# Designing a minibinder for a DUF4440 protein

The target is a DUF4440 domain-containing protein from Bacteroidota.

Target sequence: MKKLFGLSAAVLLLPAAAWAQSKDETEIRRLEELEINTVQRGDTAALLSLWAPQFVVNNPYGQIVTRPQIFGFIRQGQIDYSTVKRIVERVTVVDNLAVAMGREIVTPQRGTEFAGKTETRQYTDVWLKTRAGWRLTARQATITSLK

Starting binder: MKMSREDEIKLLRLMIKEFEEALKDLIEEIENPESSEEDIRAALRDAKINLKDVIEMIEFMKKQQ

In silico complex, binder last:
Amino acid sequence: MKKLFGLSAAVLLLPAAAWAQSKDETEIRRLEELEINTVQRGDTAALLSLWAPQFVVNNPYGQIVTRPQIFGFIRQGQIDYSTVKRIVERVTVVDNLAVAMGREIVTPQRGTEFAGKTETRQYTDVWLKTRAGWRLTARQATITSLK
Amino acid sequence: MKMSREDEIKLLRLMIKEFEEALKDLIEEIENPESSEEDIRAALRDAKINLKDVIEMIEFMKKQQ
């Protein structure tokens, strides 16, 4: 006799809307990895297809900076780390809006494992879905540890 | 590592291209009889945002001289 309980039946009846949300969350997680790797490479031309024209960052130093200002920081070596690791801890998708939150661990390029500082940040990224795909539209980051 | 003049010009060209596409989208909305006033206002807002981005890039480039 069947021991078919509601768990199996519920899985078979999952709505298409739930699958669409899962796809968007997966895409946001992919884009979060792509964005930080593109920043680390300093590929400012590629960042134009990831960042919306209105993109602004409230950075951990109390500045609100625009796309051209961030390009300058990248090229002046102010964002030049030997390693960077982004840990995406939560993704929330509502319609055309997605909010990603997590931590970043950044190791300075000139530091050694004995003398370098490691920066830990908590961050929020806001993505907006456009005709061309998801674009990062706002970001804030806060330094939570320097060691 | 400094942004070279060639990198700046390349980025500005791409940003100007984004502005041109926003203007084309606005024209398409104005010409479309099915477009609402909200559709046209949204397209105009997008074009304004893209123009502001271009202006900010030009100002950034002036400061690097």

All structures and binding effects described here are computed predictions, not experimental measurements.

## The binder's N-terminal loop and second helix

Trial 1. What does K2R/D53H/F60Q do to the starting binder?

Prediction: It is predicted to impair binding. Originally, binder K2 grazes target R75, D53 forms a salt bridge with target R67, and F60 lies against target P68, Q69 and G72. The variant cannot be placed reliably. Losing an acid and a hydrophobic ring may both matter, but their effects are not separated.

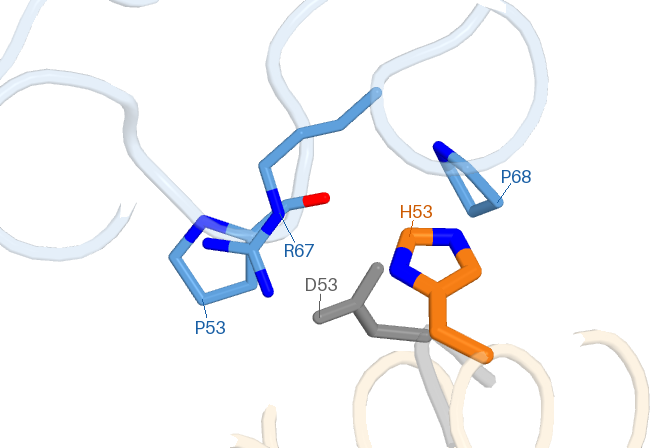
D53H near target P53, R67 and P68, with the old side chain gray, the new one orange and target residues blue. The close-ups each come from a single predicted structure, whose polar contacts are dashed; the discussion ignores those that don't recur across predictions.

Trial 2. How does K2Q/N50D/E56Y compare with the start?

Prediction: This is a far poorer predicted binder. On the starting second helix, N50 rests on target P53 and E56 hydrogen-bonds to target T66. The new contacts are uncertain, though a charge beside proline or a bulky ring beside threonine could fit badly.

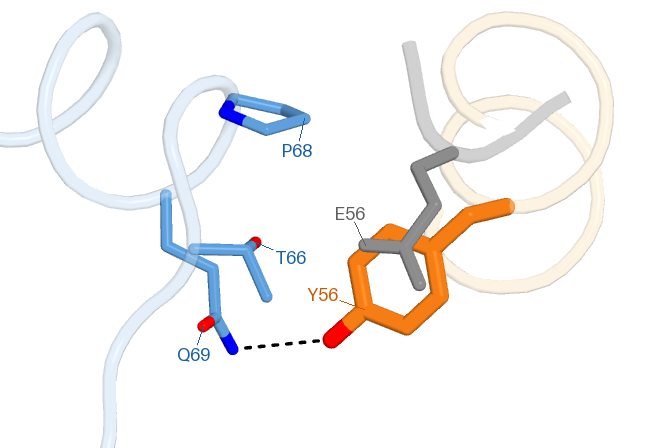
E56Y near target T66, P68 and Q69.

Trial 3. What follows from M3W/D25E/E56Y?

Prediction: The variant is far inferior by the score. Binder M3, in the loop, had touched target F71 and R75, while D25, on the first helix, paired with target R131. No dependable arrangement emerges. E56Y recurs in a large setback, making it suspect without proving it responsible.

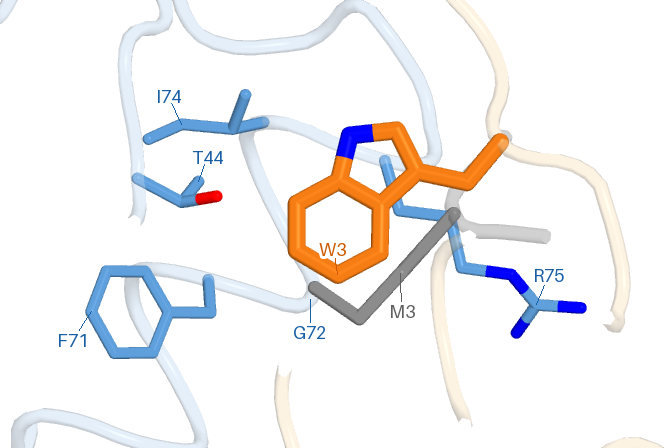
M3W near target T44, F71, I74 and R75.

Trial 4. What is the effect of D53S alone?

Prediction: The substitution is predicted to impair binding. Binder D53 sits against target P53 and pairs with target R67. Serine's placement is unresolved, but it cannot form a salt bridge, which plausibly explains the loss.

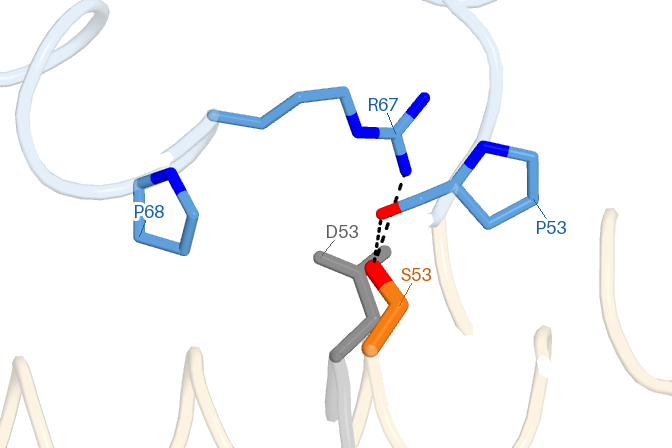
D53S near target P53, R67 and P68.

Trial 5. How does the starting binder respond to M3F/D7F/M57Y?

Prediction: It becomes a poorer predicted binder. Binder M3 had met target F71 and R75, M57 had met target P68, and D7 had no lasting partner. Rigid rings may be harder to accommodate than flexible methionines, although there is no trustworthy complex to confirm this.

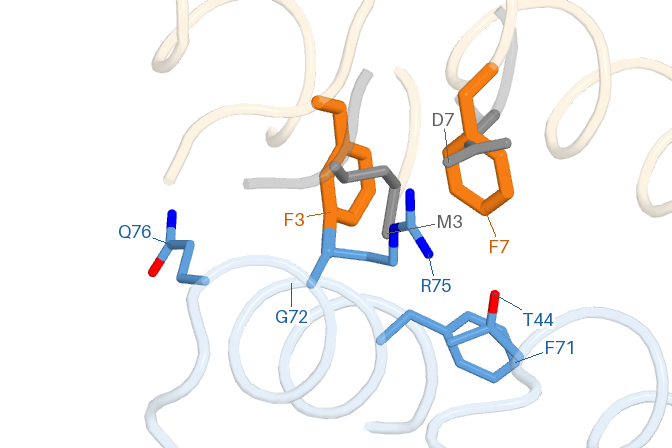
M3F/D7F near target T44, F71, R75 and Q76.

Trial 6. Where does D25E/D53S/F60I stand against the start?

Prediction: It is superior by the score and becomes the best design so far. Binder E25 loses the salt bridge to target R131, and S53 only brushes target P53, R67 and P68. Binder I60 keeps target P68 and Q69 but leaves G72, while M15 gains contact with target F71.

Better hydrophobic seating may outweigh the lost charge pairs. Since D53S alone was unfavorable, the gain presumably depends on one or both accompanying substitutions.

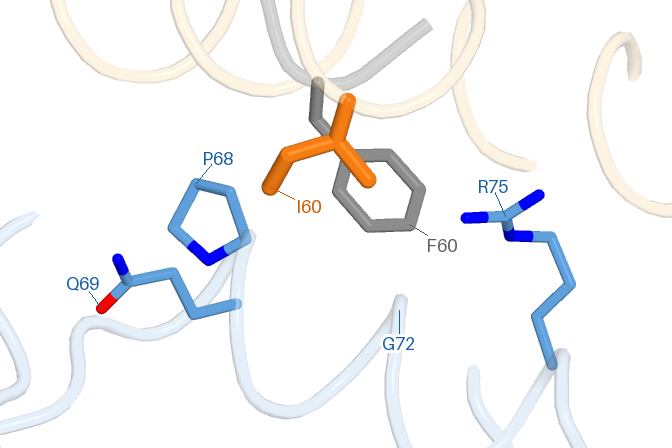
F60I near target P68, Q69, G72 and R75.

## The helical faces around target L48, R67 and P68

Trial 7. What does K2F/I49M/E56L do to this design?

Prediction: It is predicted to impair binding severely. Beforehand, binder K2 skims target R75, Q76 and G77, and I49 lies on target P53 and Q54. Binder E56 touches target P68 and hydrogen-bonds to target T66. Leucine cannot supply that bond, a possible cause, but the variant's position is uncertain.

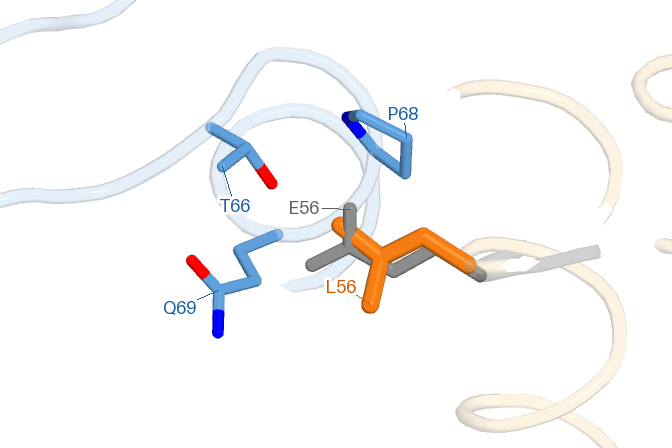
E56L near target T66, P68 and Q69.

Trial 8. What happens with E18M?

Prediction: The result is a much poorer predicted binder. E18, on the binder's first helix, forms a salt bridge with target R67. Methionine has similar reach without the charge, and no convincing complex is found. With binder D53 already replaced, this acid may be especially valuable.

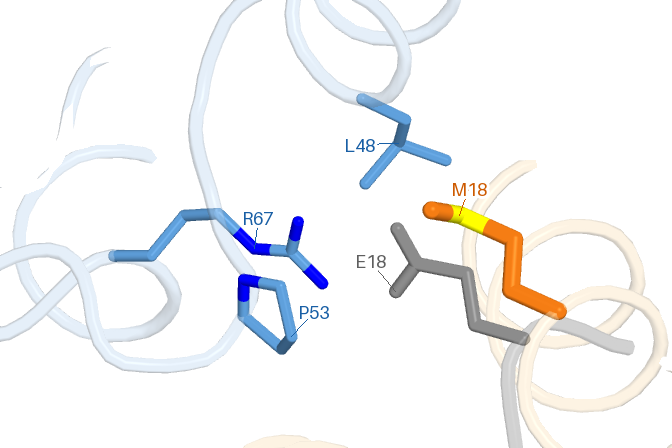
E18M near target L48, P53 and R67.

Trial 9. How does L11Y/L14I/M57F fare?

Prediction: By the score, it is far inferior to the best design so far. Binder L11 had nestled among target T44, L48 and F71, with L14 against target A45 and L48, and M57 on target P68. Tyrosine might crowd the first patch, but without a reliable structure no single substitution can be blamed.

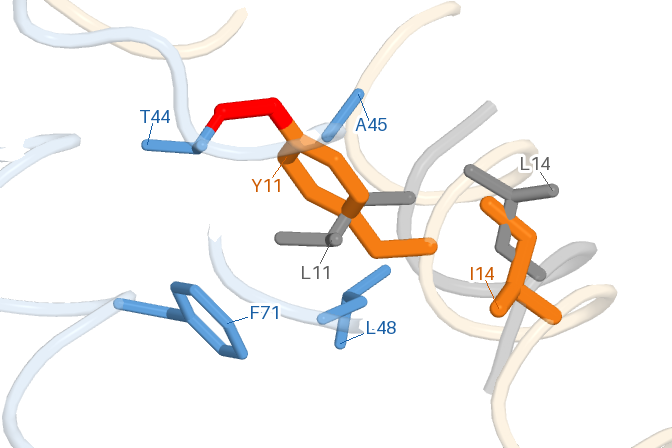
L11Y/L14I near target T44, A45, L48 and F71.

Trial 10. What comes of E29D/I49Y/M57F?

Prediction: The combination is predicted to improve binding and is carried forward. Binder D29 forms a salt bridge with target R131, whereas E29 had no stable partner. Binder Y49 retains target Q54 but releases P53, and F57 extends beyond target P68 to F71 and R75. Binder S53 also gains a hydrogen bond to target R67.

A phenyl ring plausibly suits this proline and aromatic surface, though the credit cannot be divided. M57F is evidently tolerated here, which shifts suspicion in trial 9 toward L11Y/L14I.

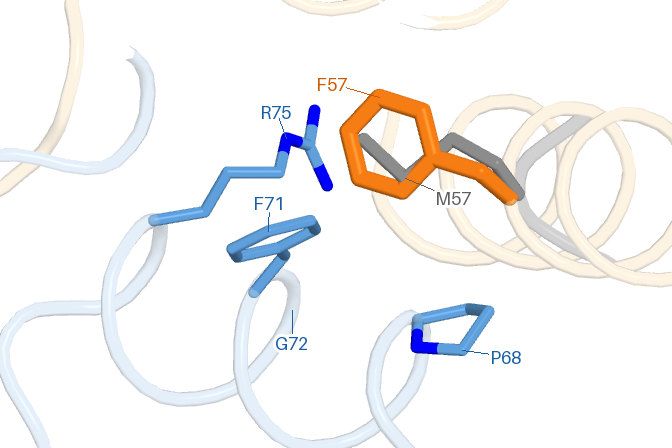
M57F near target P68, F71, G72 and R75.

Trial 11. What difference does L14A make?

Prediction: Predicted binding is about unchanged, and the substitution is not kept. Binder L14 contacts target A45 and L48, whereas alanine hardly reaches L48. Target R75 exchanges contact with binder K2 for M61. This leucine's bulk appears dispensable.

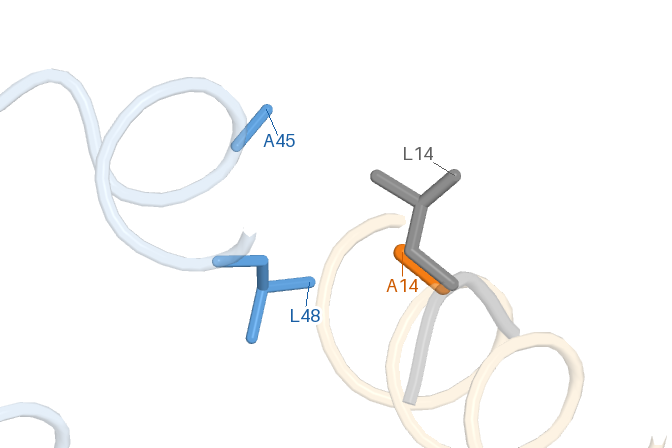
L14A near target A45 and L48.

## The surfaces around target R75 and P53

Trial 12. How does E8N/E18Q/F57L compare with the best design so far?

Prediction: It is inferior by the score. Binder N8 loses the packing and salt bridge that E8 made with target R75. Binder Q18 trades the salt bridge with target R67 for a hydrogen bond, and also touches target L48 and bonds to its backbone. Binder L57 scarcely meets target P68, and K2 and Q64 lose contacts too. The new hydrogen bonds apparently do not repay the lost charge pairing and aromatic packing.

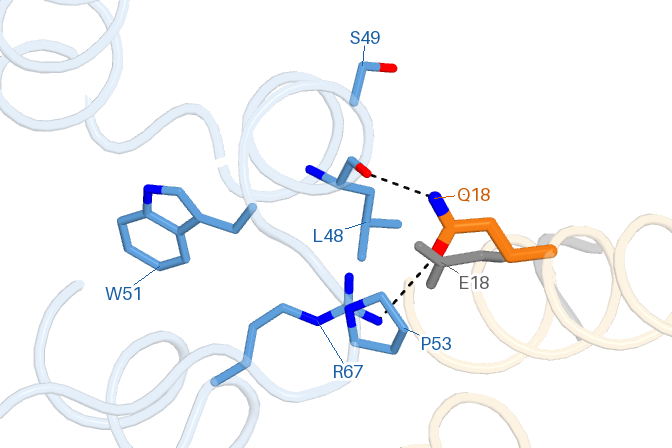
E18Q near target L48, P53 and R67.

Trial 13. What is the effect of R13M?

Prediction: The variant is roughly level by the score, so R13 stays. Neither side chain at this first-helix position steadily engages the target, which fits the result. Binder K2 and F57 lose contact with target R75 at no evident cost.

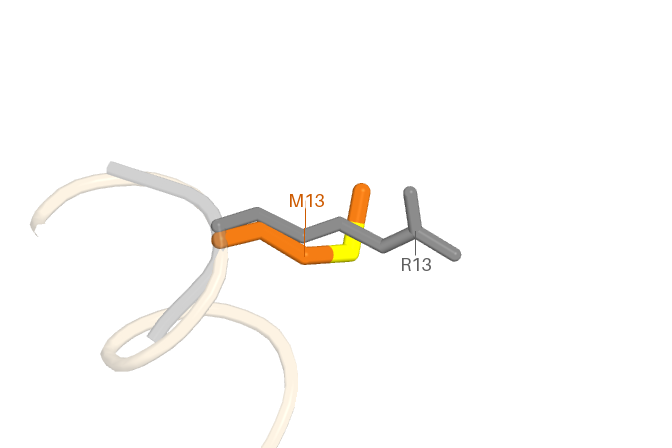
R13M, with no target residue close enough to be drawn.

Trial 14. What does N50P do?

Prediction: It gives a better predicted binder and is retained. Both asparagine and proline rest on target P53. Elsewhere, binder E18 gains packing with target P53, E25 reaches target R131, and Q64 hydrogen-bonds to the backbone of target G72. Binder K2 and F57 slip off target R75.

Proline often disrupts helices because it restricts the backbone and lacks an amide hydrogen. Here it may adjust the second helix and reseat the binder, since its own contact does not explain the gain.

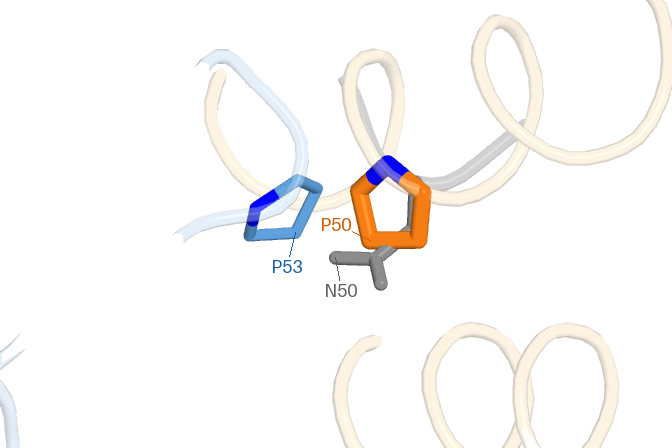
N50P near target P53.

Trial 15. How does the design respond to E8S/L14A/R41E?

Prediction: These substitutions are predicted to improve binding, and all are kept. Binder S8 still lies against target R75, with a hydrogen bond replacing the salt bridge. Binder A14 just grazes target L48, and position 41 has no steady contact before or after. Binder E25 gains a salt bridge to target R131, and F57 regains packing with target R75 as Q64 loses it.

L14A was neutral earlier, which points tentatively to E8S or R41E, but neither is isolated.

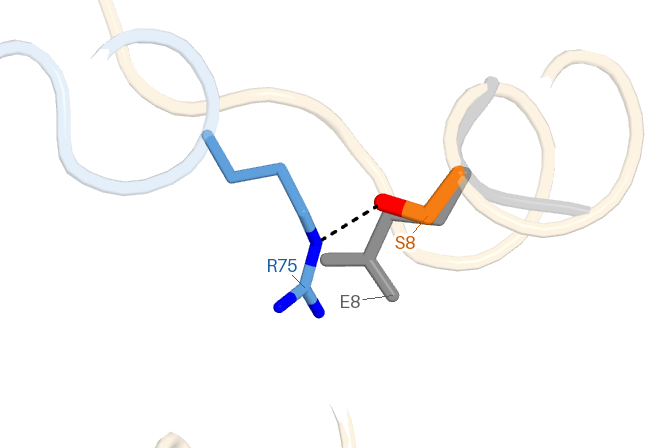
E8S near target R75.

Trial 16. What follows from S8Y/E18I/S53Y?

Prediction: This is a far poorer predicted binder. Previously, binder S8 hydrogen-bonded to target R75, while E18 and S53 both engaged target R67. No reliable placement is obtained. Removing the acid probably hurts, as in trial 8, and the tyrosines may crowd sites that suit serine.

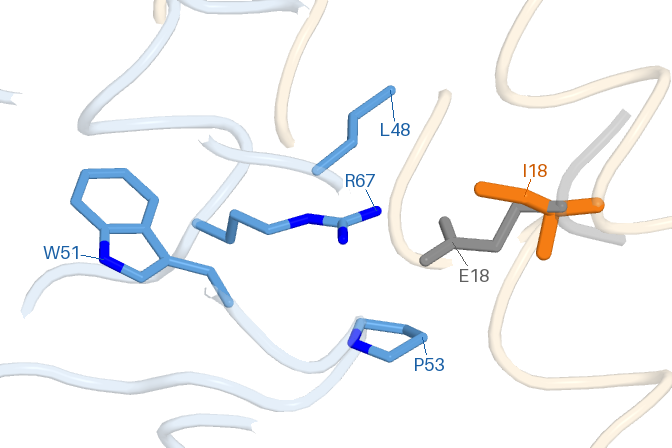
E18I, laid onto the earlier design's pose, near target L48, W51, P53 and R67.

## The whole interface

The best design overall comes from trial 15 and carries E8S/L14A/D25E/E29D/R41E/I49Y/N50P/D53S/M57F/F60I. It is a far better predicted binder than the start, with a confidently modelled interface.

Final binder: MKMSREDSIKLLRAMIKEFEEALKELIEDIENPESSEEDIEAALRDAKYPLKSVIEFIEIMKKQQ

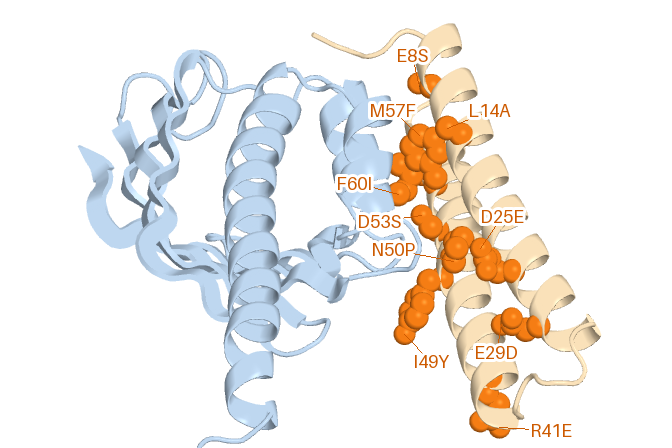
The final complex, with the target pale blue, the binder pale orange and side chains that differ from the start as orange spheres.

The predictions favor a hydrophobic center. Binder L11 and M15 cover target L48 and F71, F57 and I60 flank target P68, and M3 lies against target T44, I74 and R75. Binder P50, beneficial as a single substitution, meets target P53, with Y49 on the neighboring target Q54.

Around that center, they favor polar partners for the target's arginines. The best supported is an acid at binder position 18 facing target R67, joined by S53. Binder E25 and D29 pair with target R131, and S8 and Q64 hydrogen-bond to target R75. Binder E56 supplies a hydrogen bond to target T66.

The predictions argue against removing the charge of binder E18. Less certainly, because the substitutions came in groups, they disfavor aromatic rings at binder positions 3, 8, 11 and 53, and tyrosine or leucine at 56.